# Fitting a minibinder to a heavy metal sensor kinase

How does a small helical protein hold a surface made largely of polar groups? This site on a bacterial heavy metal sensor histidine kinase presents acidic side chains, exposed backbone and a tyrosine ring, spread over strands, loops and a short helical stretch. Water already suits most of these groups, so a binder must offer them something better.

The target sequence: MKTLLIEWQRLLDENKKTCPRCSSTEQEVEKAAASLARELKPFEIHVKLVKRAIKSETFRKDALQSNKIVIAGKTLEEWLGAETGQSACCEVCGDVECRTVEYAYQSHETIPSDLIVKAGLFAAAQVFSMKLPQVQRESPIKILTKKC

The starting minibinder, 93 residues long: GELEEFLENMKVSDGMSREELAEKLRRLLRFVEEEVDKLELTEADRERIERVARRIRRFLQKPVEEVSEEEFRYMRDLLRRFLRFMRRVARRQ

In silico complex, binder last:
């Protein structure tokens, strides 16, 4: 059975609290995993989402370990040709700055599901030696929805 | 020190031209190349500085007249975020 593994990790303190960008990203990564499962089902690829917590000590040593997405062993940023950045965070994170995904001249604090889906499709195509015709640099959905 | 003086002379405004942004980014790269080894930096700080410097070098490879409004706004924001970070580094020295 072919399985696309999506791993997402974020800071959870001793009170199980995380910052707003991580709470928002949790919803986005769940949405993306569901979308990928639907899109990859015709190819008999199962999608597995694993959520991990990191502790405050790990976060203080390297804030970029929080809100990090790994798909099939490579980071989201590696799949997209994106960069990892940082921006001011919330009180849960103290005075350190938290991970952003820098892509297409935008800085994403909450990682949008459409970027996760795009990276997942690139990963599936590469790992399982497939052609996925819906993976394009341009979004044809914007063109199609404009007709209405 | 040198970092504090550098930062006092680096202001970013919404009215900044593309040419002004490029000049500030060049000054930032020169400061990083010449002065960063004199700073007390964590490994994470060094990695962040390297990532930002690499992005700035790529931006500066093309003429400012070829820079889109979207890329200009992004690089201005990048400079703002980086200067905020460097001010925190200065306070830790």
């Amino acid at each position: 059975m072919k399985t696309l593994l999506i791993e997402w990790q974020r800071l959870l303190d001793e009170n199980k609290k995380t910052c707003p960008r991580c709470s928002s990203t949790e919803q986005e990564v769940e949405k993306a995993a569901a979308s990928l499962a639907r899109e990859l089902k015709p190819f008999e690829i199962h999608v597995k989402l694993v959520k991990r917590a990191i502790k405050s000590e790990t976060f203080r040593k390297d804030a970029l370990q929080s809100n990090k997405i790994v798909i099939a062993g490579k980071t989201l940023e590696e799949w997209l040709g994106a960069e990892t950045g940082q921006s001011a965070c919330c009180e849960v994170c103290g005075d350190v700055e938290c991970r952003t995904v820098e892509y297409a001249y935008q800085s994403h604090e909450t990682i949008p599901s459409d970027l996760i889906v795009k990276a997942g499709l690139f990963a599936a195509a590469q790992v399982f030696s497939m052609k996925l015709p819906q993976v394009q640099r341009e979004s044809p959905i914007k063109i199609l929805t404009k007709k209405c | 020190g040198e970092l504090e003086e550098f930062l006092e002379n680096m202001k970013v405004s919404d009215g900044m031209s593309r040419e002004e942004l490029a000049e500030k980014l060049r000054r930032l790269l020169r400061f990083v190349e010449e002065e960063v080894d004199k700073l007390e930096l964590t490994e994470a700080d060094r990695e962040r500085i390297e990532r930002v410097a690499r992005r700035i070098r790529r931006f500066l490879q093309k003429p400012v007249e070829e820079v889109s409004e979207e890329e200009f706004r992004y690089m201005r924001d990048l400079l703002r975020r980086f200067l905020r970070f460097m001010r925190r580094v200065a306070r830790r020295q």

Every structure here is a computer model, and every effect on binding is predicted from such models rather than measured.

The binder begins with helices 3 and 4 against the target. Each round alters the running best, initially the starting design. Substituted residues always belong to the binder, and the residues they contact belong to the target.

## 1. K62R and E71D

Lys62, in a loop, grazes the target's Tyr105, while Glu71 on helix 4 rests against it and hydrogen-bonds to it. The variant's predicted grip is far looser, so the starting design stays.

Arg62 gains a hydrogen bond to Tyr105, but the shorter Asp71 loses its own, and the binder's Glu70 leaves the ring. Disturbing helix 4 here may outweigh the gains, which include a salt bridge from the binder's Arg91 to Asp95.

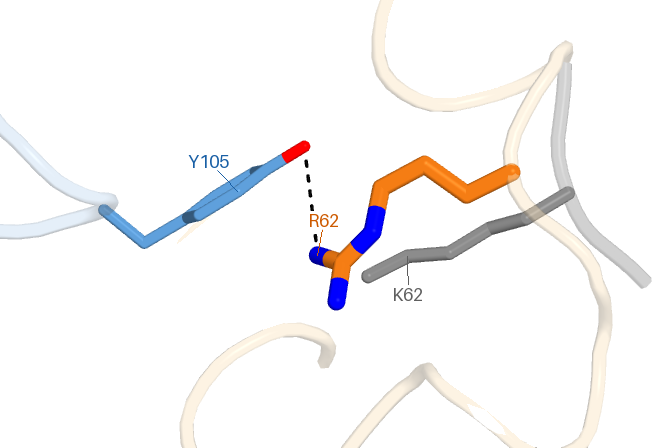
K62R beside the target's Tyr105, with the old binder laid onto the new pose (old side chain gray, new one orange, target residues blue). These views use one predicted model apiece and draw its polar contacts as dashes; the text follows the consensus of the predictions, so the two can differ.

## 2. R55P and E70T

Arg55 on helix 3 lies against the target's Glu83, and Glu70 on helix 4 against Tyr105. The variant shows improved predicted binding and becomes the running best.

Pro55 has no lasting contact, and Thr70 only skims Tyr105. However, the binder's Arg54 now pairs with Glu83 and its Arg51 meets Thr84. Proline tends to distort helices, so it may reposition these neighbors, though its effect cannot be separated from that of E70T.

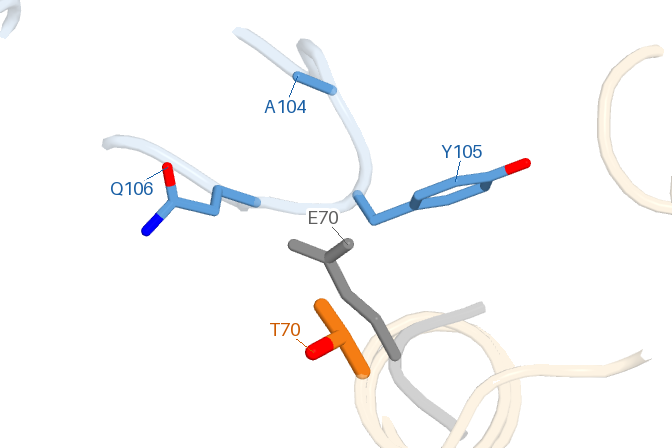
E70T with the target's Ala104, Tyr105 and Gln106.

## 3. E35Y and R48Q

Glu35 on helix 2 is off the interface. Arg48 on helix 3 contacts the target's Gln86 and forms a salt bridge with Glu97. The variant is predicted to associate less readily and is dropped.

Tyr35 also stays clear of the target. Gln48 hydrogen-bonds to Gln86 but gives up the salt bridge, a loss that probably goes uncompensated here.

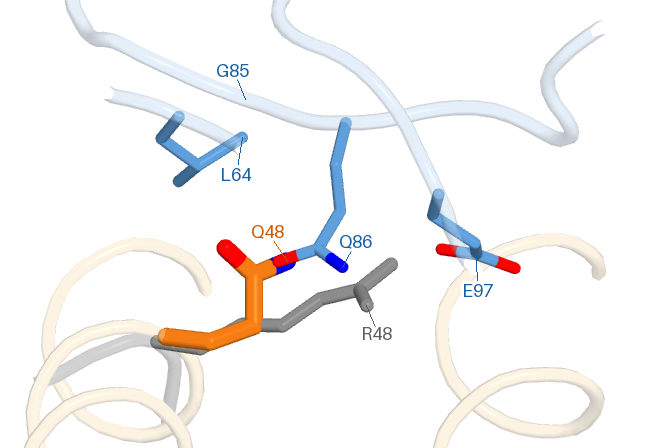
R48Q with the target's Leu64, Gly85, Gln86 and Glu97.

## 4. A44Q and R48G

Ala44 on helix 3 makes no regular contact, while Arg48 still engages the target's Gln86 and Glu97. The modelled grip is tighter, and both substitutions carry forward.

Gln44 hydrogen-bonds to the backbone of Arg60 and Lys61 and lies against Lys61 and Asp62. Gly48 hardly reaches Gln86, but the binder's Phe85 now meets Glu97 and its Thr70 settles against Tyr105. The new backbone attachment plausibly repays the lost salt bridge, and glycine may leave room for it to form.

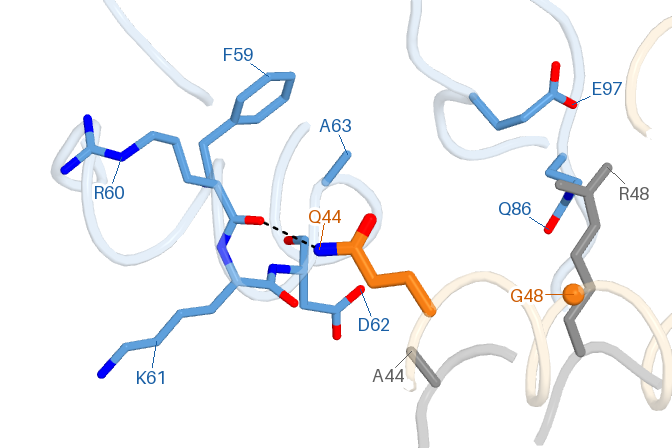
A44Q and R48G with the target's Phe59 through Ala63, Gln86 and Glu97.

## 5. P55M and T70Q

Pro55 does not engage the target, and Thr70 rests on its Tyr105. The variant shows reduced predicted binding, so neither substitution is kept.

Met55 reaches Glu83 and Glu102, while Gln70 only brushes Ala104, Tyr105 and Gln106. The binder's Gln44 loses its backbone hydrogen bonds. Replacing proline may reshape helix 3, trading those bonds for a poor match between methionine and acidic groups.

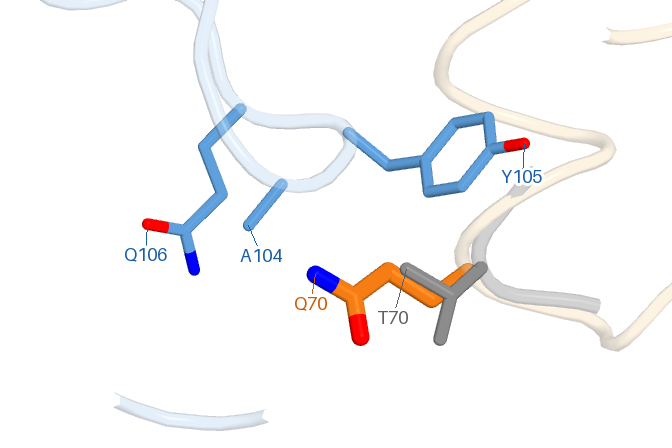
T70Q with the target's Ala104, Tyr105 and Gln106.

## 6. G48R, R54Y and R57Y

On helix 3, Gly48 grazes the target's Gln86, Arg54 pairs with Glu83, and Arg57 has no regular partner. The variant is expected to associate much less readily and is discarded.

Arg48 recovers its salt bridge with Glu97, but neither tyrosine engages the target. The binder's Gln44 loses its bond to Arg60, and its Phe85 leaves Glu97. Those losses, with the broken Arg54 pairing, seem to outweigh the restored bridge.

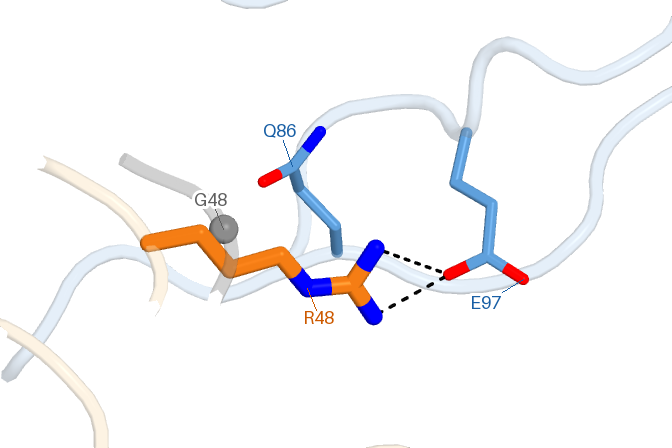
G48R with the target's Gln86 and Glu97.

## 7. R58E and R91Q

Arg58 on helix 3 forms a salt bridge with the target's Glu83, and Arg91 on helix 4 with Asp95. The predicted grip is far looser, and the running best stands.

Neither replacement finds a partner, and the binder's Gln44 and Thr70 also lose contacts. Charge is the likely cause: glutamine cannot form a salt bridge, and Glu58 should repel Glu83.

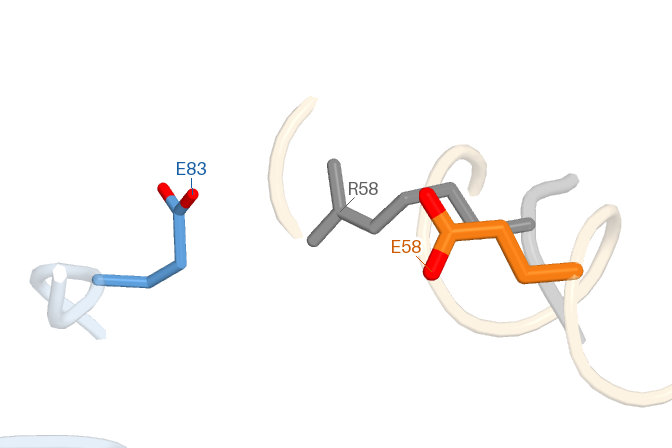
R58E with the target's Glu83.

## 8. Q44R, E71K and F85W

Gln44 bonds to the target's backbone at Arg60 and Lys61. On helix 4, Glu71 contacts Tyr105 and Phe85 contacts Glu97. The variant shows sharply reduced predicted binding and is set aside.

The model cannot place this binder reliably, so its contacts are unknown. Arg44 might be repelled by the basic Arg60 and Lys61, or Trp85 might be too bulky, but no single substitution can be blamed.

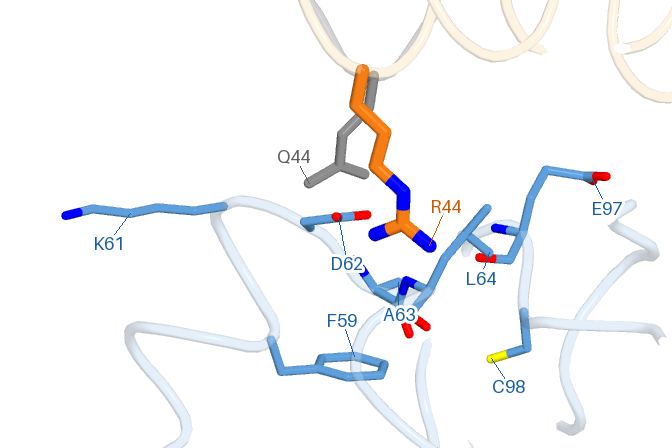
Q44R laid onto the earlier design's pose, near target residues including Lys61, Asp62, Ala63 and Leu64.

## 9. R54Y, E71D and R88E

Arg54 pairs with the target's Glu83, and Glu71 touches Tyr105. Arg88 on helix 4 bridges to Asp95 and Glu97 and hydrogen-bonds to the backbone of Asp95 and Val96. Predicted association is far poorer, and nothing carries forward.

No dependable pose emerges. Glu88 would put a negative charge among target acids, making it a natural suspect, although the other substitutions have also appeared in much weaker predicted binders.

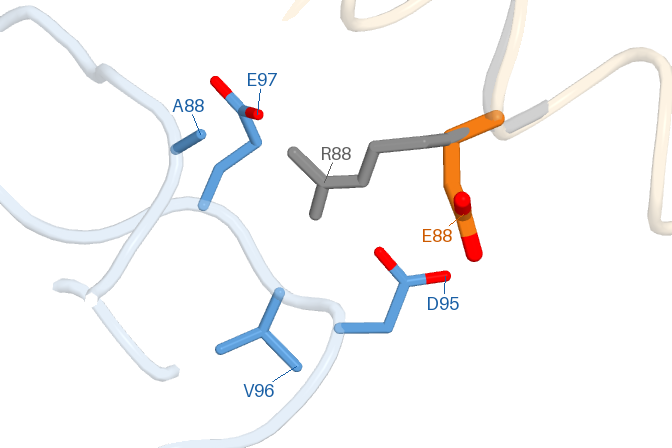
R88E laid onto the earlier design's pose, with the target's Ala88, Asp95, Val96 and Glu97.

## 10. R51Y and T70Y

Arg51 on helix 3 lightly contacts the target's Leu64, Thr84, Gly85 and Gln86, while Thr70 rests on Tyr105. The computed grip is much looser, so the running best remains.

The binder's placement is uncertain, leaving no contacts to interpret. A rigid ring may not fit where flexible arginine or small threonine does.

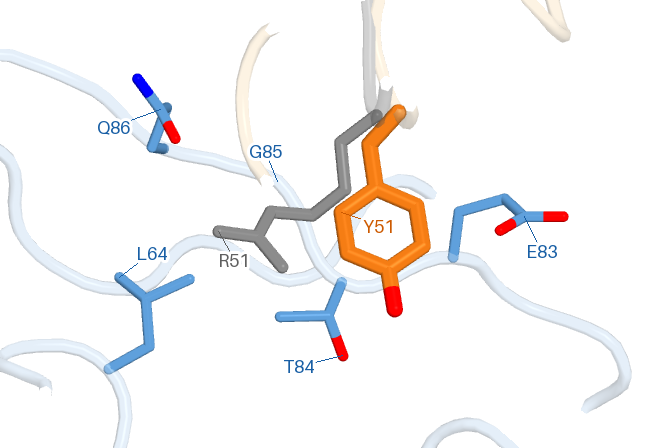
R51Y laid onto the earlier design's pose, with the target's Leu64 and Glu83 through Gln86.

## 11. R54W and E71D

Arg54 supplies a salt bridge to the target's Glu83, and Glu71 lies against Tyr105. The variant shows greatly reduced predicted binding and is dropped.

The model settles on no arrangement. Tryptophan cannot replace arginine's charge, and aspartate has less reach than glutamate. E71D has accompanied a large predicted loss each time, but never alone.

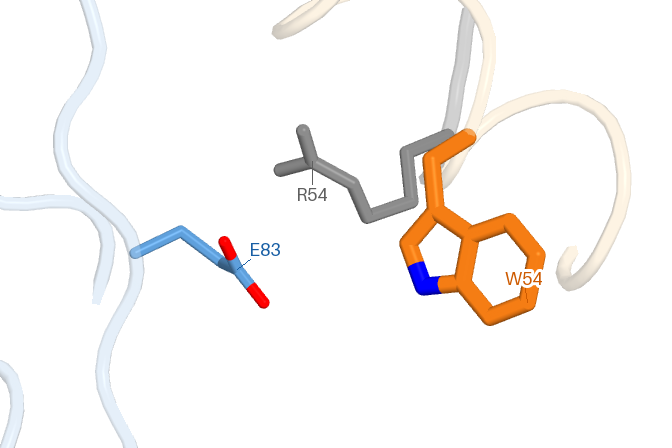
R54W laid onto the earlier design's pose, with the target's Glu83.

## 12. T70A and R81A

Thr70 contacts the target's Tyr105. Arg81 on helix 4 pairs with Glu102, lies against Ser87, and hydrogen-bonds to Ser107 and the Gln86 backbone. The variant is predicted to associate far less readily and is not kept.

Its pose is unresolved. Alanine can supply none of arginine's polar bonds, so R81A is the likelier cause, though T70A may contribute.

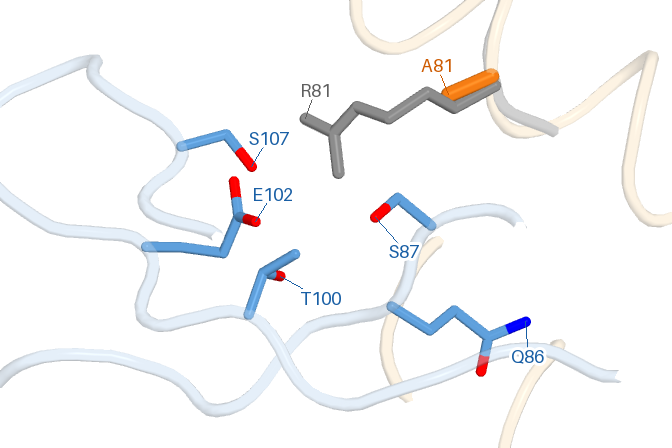
R81A laid onto the earlier design's pose, with the target's Gln86, Ser87, Thr100, Glu102 and Ser107.

## 13. F31Q, E35Y and T70Q

Phe31 and Glu35 on helix 2 are off the interface, and Thr70 rests on the target's Tyr105. The predicted grip is tighter, making this variant the running best.

Gln70 keeps the ring contact and hydrogen-bonds to the Ala104 backbone. The binder's Gln44 adds a backbone bond to Ala63, and its Arg51 bonds to Gln86. Gln31 and Tyr35 have no target partners but may help indirectly. In round 5, alongside Met55, Gln70 lacks this hydrogen bond, so its value appears to depend on context.

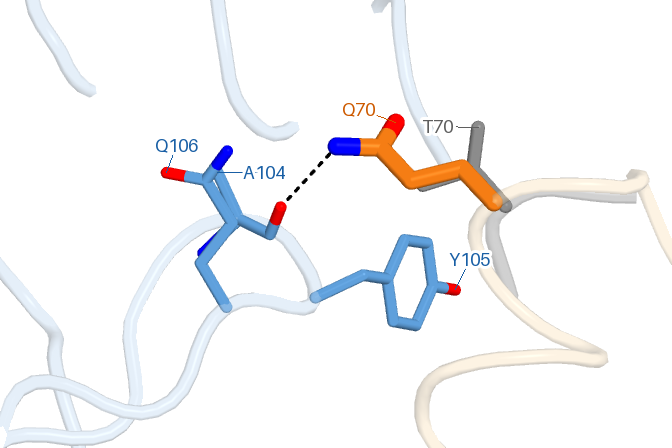
T70Q with the target's Ala104, Tyr105 and Gln106.

## 14. F85N and R88K

Phe85 lies against the target's Glu97, while Arg88 bridges to Asp95 and Glu97 and bonds to the Val96 backbone. The variant shows much weaker predicted binding and is discarded.

Asn85 and Lys88 only skim Glu97, and the binder's Gln44 loses several contacts. Lysine keeps the charge, so arginine's broad, multiply bonding tip may be what matters, although losing phenylalanine's surface could count too.

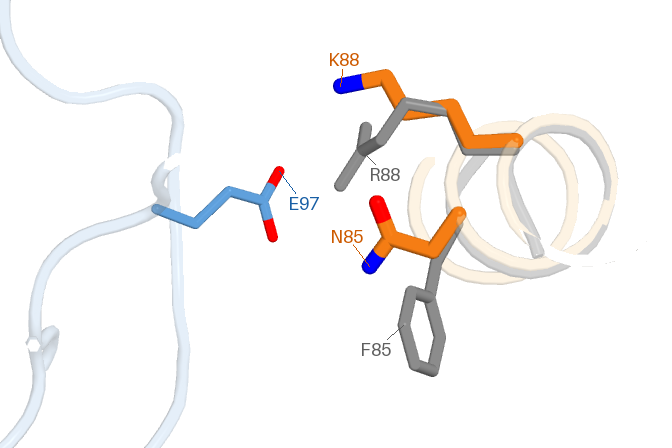
R88K and F85N with the target's Glu97, the old binder laid onto the new pose.

## 15. D37G and E47R

Neither Asp37 on helix 2 nor Glu47 on helix 3 regularly touches the target. The variant is predicted to associate about as readily, and the running best stays.

Gly37 remains off the interface. Arg47 grazes the target's Lys61 and Asp62, while the binder's Gln44 loses hold of Lys61. These changes may roughly cancel.

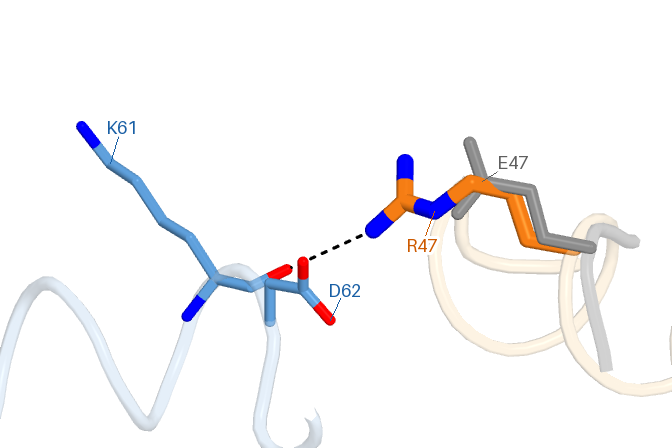
E47R with the target's Lys61 and Asp62.

## What the target asks of a binder

The best design overall comes from round 13 and carries F31Q, E35Y, A44Q, R48G, R55P and E70Q. It is predicted to bind far better than the start, with a confidently modelled interface.

Its sequence: GELEEFLENMKVSDGMSREELAEKLRRLLRQVEEYVDKLELTEQDREGIERVARPIRRFLQKPVEEVSEQEFRYMRDLLRRFLRFMRRVARRQ

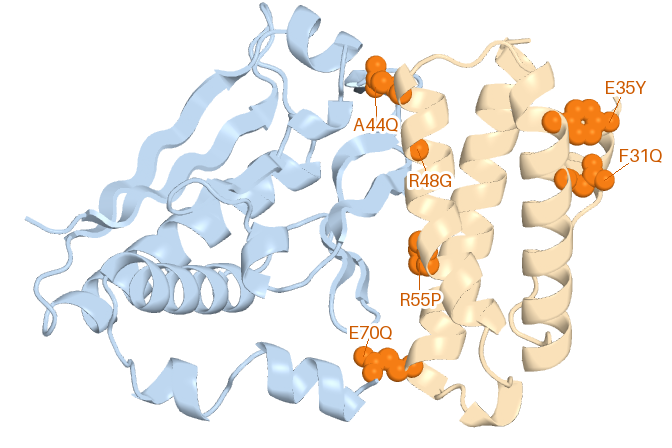
The final complex, with the target pale blue, the binder pale orange, and side chains that differ from the start as orange spheres.

The predictions favor arginines facing the target's acids: Arg58 at Glu83, Arg81 at Glu102, and Arg88 at Asp95 and Glu97, with Arg92 also reaching Asp95. Between the acids, the binder's flexible Arg51 follows the target's Thr84 to Gln86 strand.

They also favor neutral amides that reach exposed backbone: Gln44 at the target's Arg60, Lys61 and Ala63, and Gln70 at Ala104. Gly48 and Pro55 accompany this fit, perhaps through room and helix shape. The binder's Glu71 and Tyr74 rest against Tyr105, with Tyr74 also hydrogen-bonding to Glu102, and its Phe85 covers Glu97.

The models argue against acids at binder positions 58 and 88, aromatic rings at 51 and 54, and shorter side chains at 71, 81, 85 and 88. Because every round combines substitutions, these are leads for individual testing.